# Interface edits in a nanobody designed against FlgB

The target is the flagellar basal body rod protein FlgB from Planctomycetota, or possibly one domain of it.

Target sequence: MNLMSLITDNIAEILIKIVKFTQTRQKILIQNIINVQNPGFVPKELEVDEFSIVINNAVDEHIRNQRLVLHDTENIKFGHSGSIEVKPVVDEHGKKLLAQNQTEYIERQISKLWENSLNQKVAAELLRQKQGTIPIDY

Starting nanobody: QLQLVESGGGLVQAGGSMRLSCAASGTILFLVMGWHRQAPGKQRELVAKIEYADTTYDDSVKGRFTISRDNTKNTVYLQMNSLKVEDTAVYYCAAVNMFRSESSYWGQGTQVTVSS

Predicted starting complex, target first:
Amino acid sequence: MNLMSLITDNIAEILIKIVKFTQTRQKILIQNIINVQNPGFVPKELEVDEFSIVINNAVDEHIRNQRLVLHDTENIKFGHSGSIEVKPVVDEHGKKLLAQNQTEYIERQISKLWENSLNQKVAAELLRQKQGTIPIDY
Amino acid sequence: QLQLVESGGGLVQAGGSMRLSCAASGTILFLVMGWHRQAPGKQRELVAKIEYADTTYDDSVKGRFTISRDNTKNTVYLQMNSLKVEDTAVYYCAAVNMFRSESSYWGQGTQVTVSS
């Protein structure tokens, strides 16, 4: 019953990337919402599938070889010590929705924001447990 | 890649209890875990899912079934109480990445048969 033994240094680095990715995505999604009435606004999104593949591969590599490997993608560049640079892309589906149905557009953005916030909270909590939580049983 | 193996199925009398287990070949820490079932002639349906402490149940099993997880053993459980004949189905363990990539993982299924 000790979650801290599951959160190795490599897993903690992955969690830091997750927190940073979700922070950047939150800003993008909030901008998509607050600009709904701005003529000419083009909604943006992050490449969630690219990020997911990199994270899944990094976990697999850690399990197999005890190594942390984070490969850059077209839109996502990984830095040292938890740094991540994410290039936003045009949300083509969101762009069409904004032009056709503002209510559905807003509902979609809010749904994404809620899911993103949950992922962020979980990653941050797991990091907090690694960095400062004393085990319940000794 | 990630493999899921269900166990604990079998024959049980109506009103009885059964516990299913799903062992994963790797960490389930980042995954949304779930149980689905498929009765003969019906479509596969979600029974329960768990994301951290947040659980969701199909209405037909609320109050009778409990999903839980043990992250240190990479195992998910489905405790089934007050079983009914209509709970008879093949039960599948499933996992979805928290970022919802194309990687849905499924086990091979375990048969649960509830006799009257």

Every structure here is predicted, and every effect on binding is a judgment from how a model scores the interface, with nothing measured.

## The CDR3 tip and CDR2

The first mutant combines Tyr52Glu and Phe99Val (numbered straight along the chain, not by an antibody scheme). In the starting nanobody, Tyr52 in CDR2 rests against target Val122, while Phe99 in CDR3 sits among target Phe21, Thr22, Val48 and Phe51.

The pair is inferior by the score, and the model cannot place it reliably on FlgB. A charge beside a valine and a smaller side chain in a hydrophobic pocket are both plausible costs, but their effects can't be separated here.

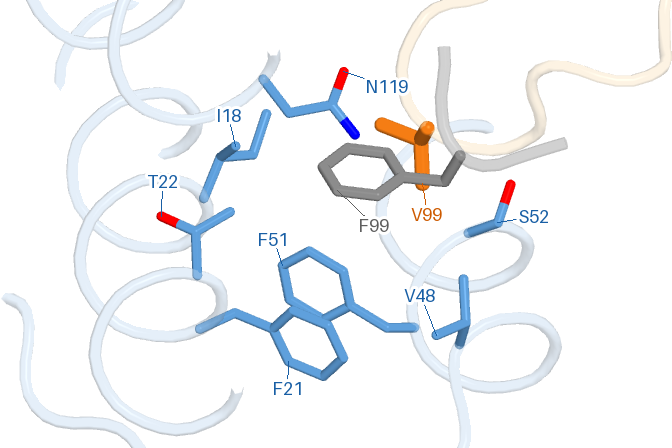
Phe99Val, with the old side chain in gray, the new one in orange and target residues, including Phe21, Val48 and Phe51, in blue. These views use one predicted model apiece and draw its polar contacts as dashes; the discussion ignores those that don't recur across predictions.

Phe99Met edits only the residue in that pocket, replacing the ring with a flexible hydrophobic chain. It is expected to hurt, and no trustworthy pose emerges. Since methionine is also nonpolar, the pocket probably depends on the size and flat shape of the ring as well as its greasiness.

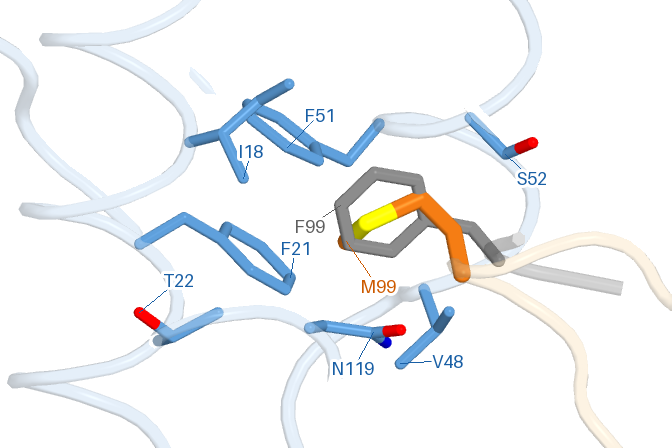
Phe99Met among target Phe21, Thr22, Val48 and Phe51.

Next, Phe99Ile comes with Glu51Val in CDR2, where the glutamate lies against target Leu118. By the model, this mutant is less likely to bind than the start. Its placement is uncertain, so there are no new contacts to read. Valine seems a reasonable neighbour for leucine, and branched isoleucine may fit the pocket poorly, but either edit could be responsible.

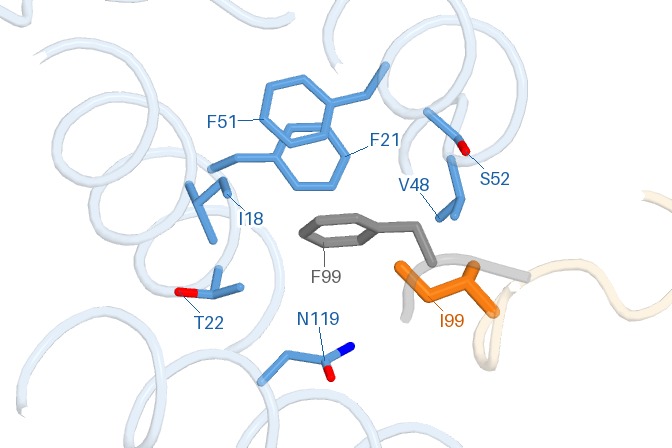
Phe99Ile overlaid on the starting pose, near target Phe21, Val48 and Phe51.

Arg100Gln changes the next CDR3 residue, which leans on target Glu115 and forms a salt bridge with it. The score rates this edit inferior, so the start remains the best design so far. The model finds no convincing arrangement for the complex. Glutamine can still form hydrogen bonds, which suggests that arginine's charge or reach is what suits this acidic spot.

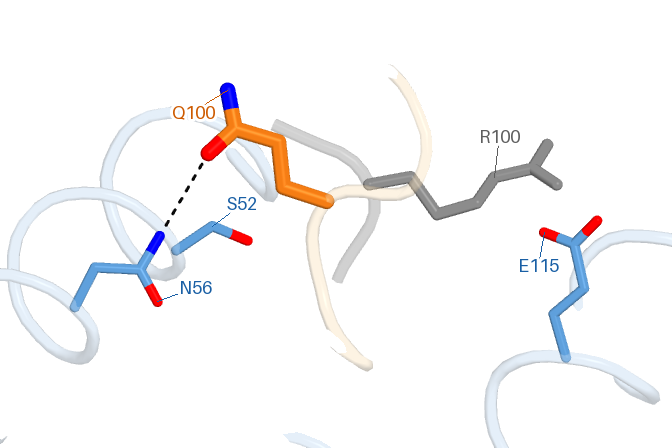
Arg100Gln with target Ser52, Asn56 and Glu115.

## CDR1, CDR2 and the flank of CDR3

Phe30Ile alters a CDR1 ring that covers target Leu15, Ile18 and Val59, a hydrophobic surface formed by helices. The model makes this mutant less likely to bind and gives it no dependable pose. Isoleucine matches the chemistry of those residues, but it may be too short to span them.

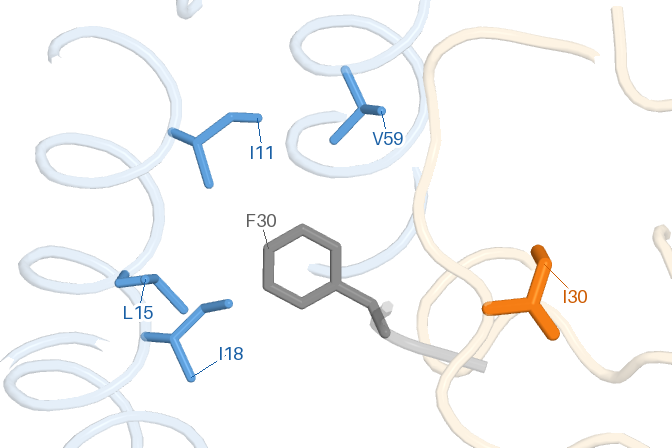
Phe30Ile overlaid on the starting pose, with target Ile11, Leu15, Ile18 and Val59.

Glu51Arg and Ala53Asp come together in CDR2. The first reverses the charge beside target Leu118, and the second adds an acid where alanine has no steady contact. Together they are expected to help, and both are carried forward.

Arg51 keeps the Leu118 contact and adds a hydrogen bond to target Asn119, while Asp53 has no consistent partner. Elsewhere, binder Thr27 gains a backbone hydrogen bond with target Asp60, and binder Arg100 loses its salt bridge to Glu115. A positive residue at 51 may suit the neighbourhood of target Glu115 better than a negative one, though neither edit is tested alone.

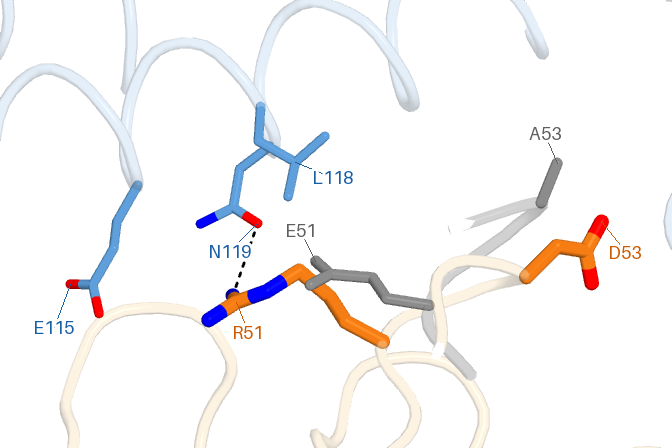
Glu51Arg and Ala53Asp with target Glu115, Leu118 and Asn119.

Ser103Phe puts a large ring on the flank of CDR3, where serine only grazes target Asp49. The mutant is far superior by the score and becomes the best design so far. Phe103 makes no steady contact with FlgB, so the contacts don't explain the gain. The ring might brace the CDR3 loop, but that is a guess.

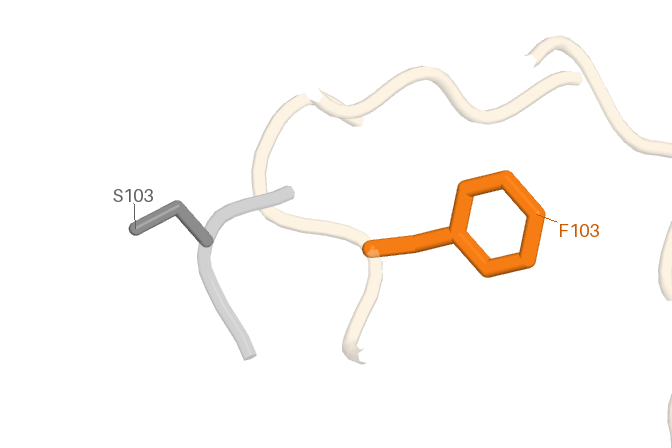
Ser103Phe, with the earlier binder overlaid on the new pose and no target residue near enough to draw.

Thr27Tyr is paired with Phe99Arg. Thr27 in CDR1 lies along target Asn56, Val59 and Asp60, making its backbone hydrogen bond with Asp60, and Phe99 still fills its pocket. This combination is expected to hurt badly, and the model cannot settle on a pose. Burying a charge among nonpolar residues is usually costly, and tyrosine may also crowd the site that threonine occupies.

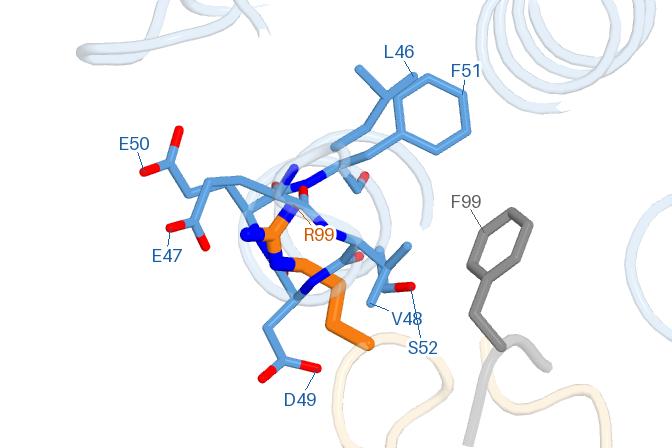
Phe99Arg overlaid on the preceding design's pose, beside target Val48, Asp49, Glu50 and Phe51.

Another mutant joins Leu29Tyr to Arg51Gly. Leu29 in CDR1 now touches target Leu3, and Arg51 contacts target Leu118 and Asn119. Binding is much less likely, by the model, and the predicted placement is unreliable. Glycine leaves no side chain for those contacts and may loosen CDR2, while tyrosine may be too bulky at 29. The blame can't be assigned to just one.

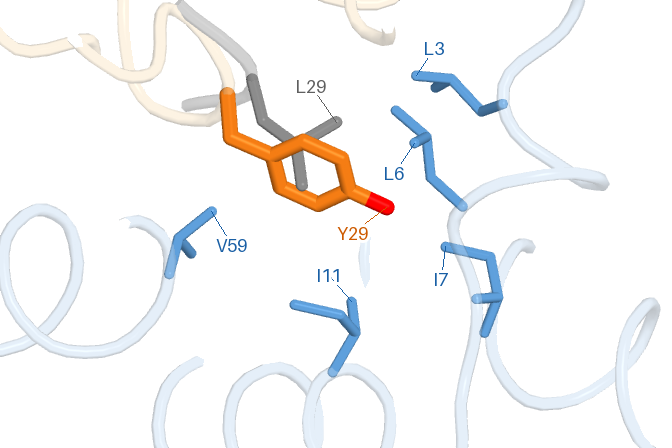
Leu29Tyr overlaid on the preceding design's pose, near target Leu3, Leu6, Ile7 and Ile11.

## The aromatic contacts at 52, 30 and 99

Tyr52Phe removes the hydroxyl from a residue that now hydrogen bonds to target Asn119 as well as resting on Val122. The score is about level, and the edit is not kept. Phe52 holds the Val122 contact without the hydrogen bond, and binder Phe99 loses touch with target Thr22. The ring therefore seems to supply most of what this position contributes.

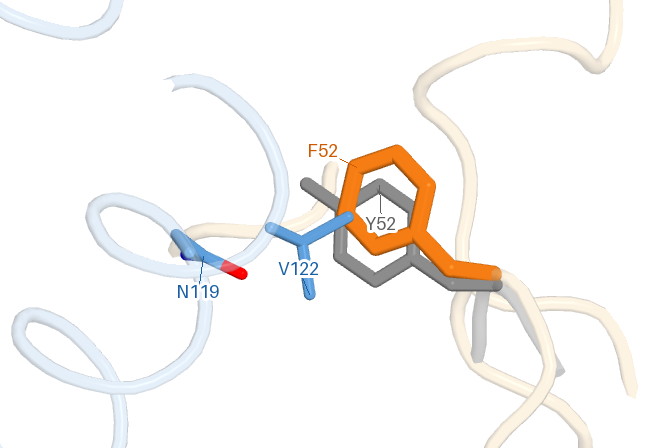
Tyr52Phe beside target Asn119 and Val122.

Phe30Trp and Arg100Asn enlarge one side chain and shorten another. In the best design so far, Phe30 touches target Ile14, Leu15, Ile18, Ile55 and Val59, and Arg100 forms a salt bridge with target Asp49. The result is far inferior by the score.

The nanobody shifts on the target. Trp30 keeps the hydrophobic contacts except Ile55, while Asn100 only brushes the surface and has no salt bridge. Binder Leu29 and Tyr52 reach target Leu126 and Gln129 respectively, but binder Thr27 loses Asn56, Val59 and its hydrogen bond with Asp60. The larger ring may displace CDR1, the missing charge may release CDR3, or both.

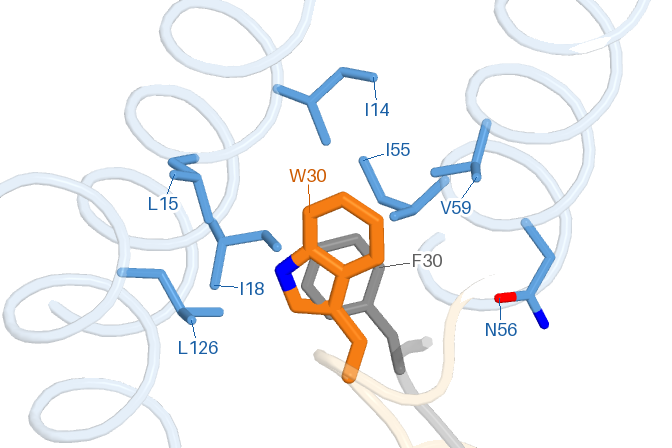
Phe30Trp with target Ile14, Leu15, Ile18, Ile55 and Val59.

Phe99Ile now appears alone, replacing the ring between target Phe21, Thr22, Val48 and Phe51. The model judges it much less likely to bind. Ile99 touches only target Phe51 and Ser52, and the pose moves: binder Thr27 trades Asn56 and Asp60 for Ile63, while binder Phe30 and Tyr52 pick up target Ile11 and Leu126 respectively. With a single edit altering contacts in all three loops, Phe99 looks like an anchor that positions the whole nanobody.

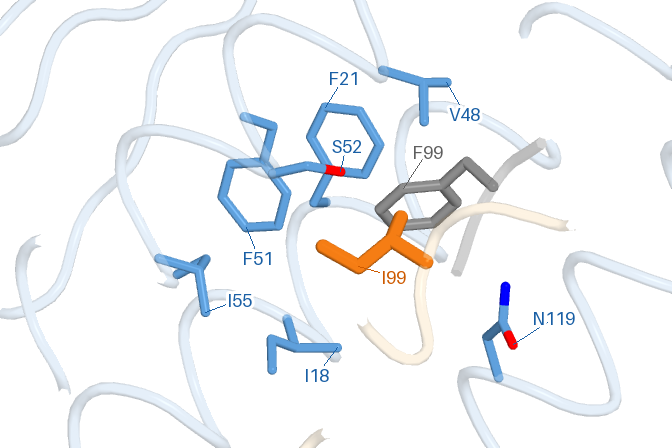
Phe99Ile with target Phe21, Val48, Phe51 and Ser52.

Tyr52Phe returns alongside Ser104Ala. Tyr52 contacts target Asn119 and Val122, whereas Ser104 in CDR3 has no regular partner on FlgB. The pair is expected to make little difference, and neither edit is carried forward. Again the ring stays on Val122, while the hydrogen bond and the contact between binder Phe99 and target Thr22 disappear. Ala104 makes no steady contact either, so both hydroxyls appear dispensable.

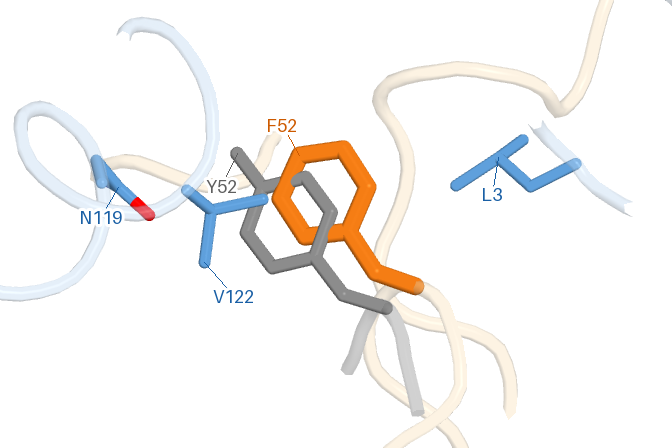
Tyr52Phe with target Leu3, Asn119 and Val122.

## Around target Asn56, Asn119 and Asp49

Leu31Met in CDR1 is combined with Met98Gln in CDR3. Leu31 only skims target Asn56. Met98 lies against target Ile18 and Asn119 and makes a backbone hydrogen bond with the latter. This mutant is more likely to bind, by the model, and both edits are kept.

Met31 remains at the fringe of Asn56. Gln98 gives up Ile18 but retains both interactions with Asn119. Binder Arg51 loses its own hydrogen bond to Asn119, and Phe99 loses target Thr22, so the contacts offer no clear explanation. An amide may sit more comfortably beside asparagine, but the gain belongs to the pair.

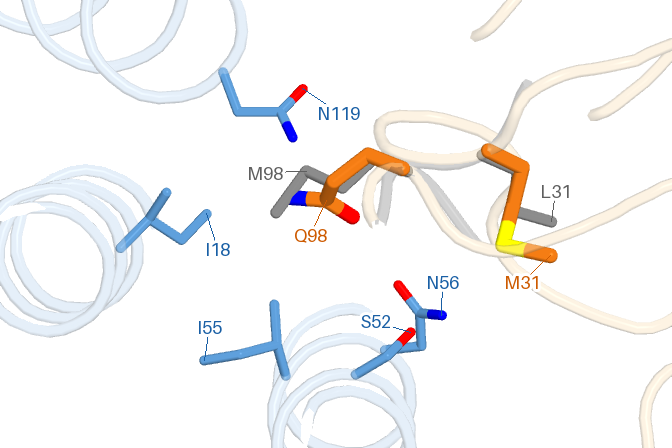
Met98Gln and Leu31Met with target Ile18, Asn56 and Asn119.

Arg100His replaces the salt bridge partner of target Asp49 with a shorter, mostly neutral ring. It is expected to hurt, so arginine stays. His100 makes only glancing contact with target Val48, Asp49 and Glu115. The hydrogen bond to target Asn119 passes from binder Tyr52 to Arg51, and contacts around target Leu3 and Leu6 rearrange. As with glutamine and asparagine, the likely problem is the loss of a long, positive side chain.

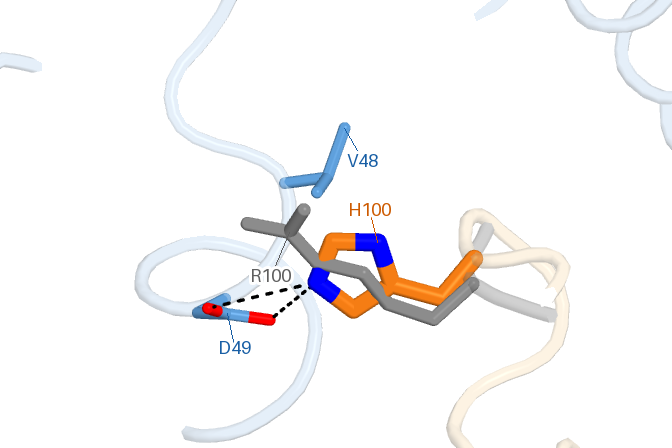
Arg100His beside target Val48 and Asp49.

## The whole interface

The best design overall carries Leu31Met, Glu51Arg, Ala53Asp, Met98Gln and Ser103Phe. It is far superior to the start by the score, and its interface is predicted with confidence.

Final nanobody: QLQLVESGGGLVQAGGSMRLSCAASGTILFMVMGWHRQAPGKQRELVAKIRYDDTTYDDSVKGRFTISRDNTKNTVYLQMNSLKVEDTAVYYCAAVNQFRSEFSYWGQGTQVTVSS

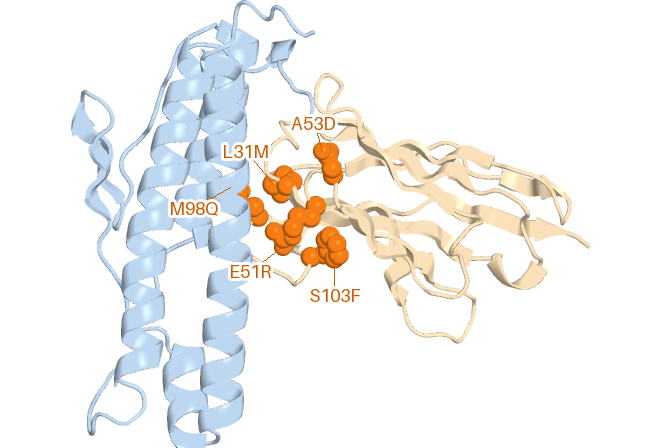
The final complex, with FlgB in pale blue, the nanobody in pale orange and side chains that differ from the start as orange spheres.

The predictions favor a binder built around two phenylalanines. Phe99 fits among target Phe21, Val48, Phe51 and Asn119, and Phe30 covers target Ile14, Leu15, Ile18 and Ile55. They also favor arginine at 100, long and positive enough to pair with target Asp49, and a ring at 52 against target Val122, where tyrosine and phenylalanine do about equally well.

Around that core, binder Thr27 lies along target Asn56, Val59 and Asp60, while binder Leu29 and framework residues Asn71 and Thr72 meet the target's N-terminal Leu3 and Leu6. Arg51 and Asp53 are favored as a pair, with Arg51 on target Leu118 and Asp53 now hydrogen bonded to the backbone of target Met1. Met31 and Gln98 are likewise favored together, with Gln98 against target Asn119. Phenylalanine at 103 brings a large predicted gain without a steady target contact.

The clearest things to avoid, by these predictions, are nonaromatic replacements at 30 or 99, even hydrophobic ones, and shorter, neutral residues at 100. Tyrosine at 27 or 29, tryptophan at 30, valine or glycine at 51 and glutamate at 52 also deserve caution, although each appears only alongside another edit that could explain the loss.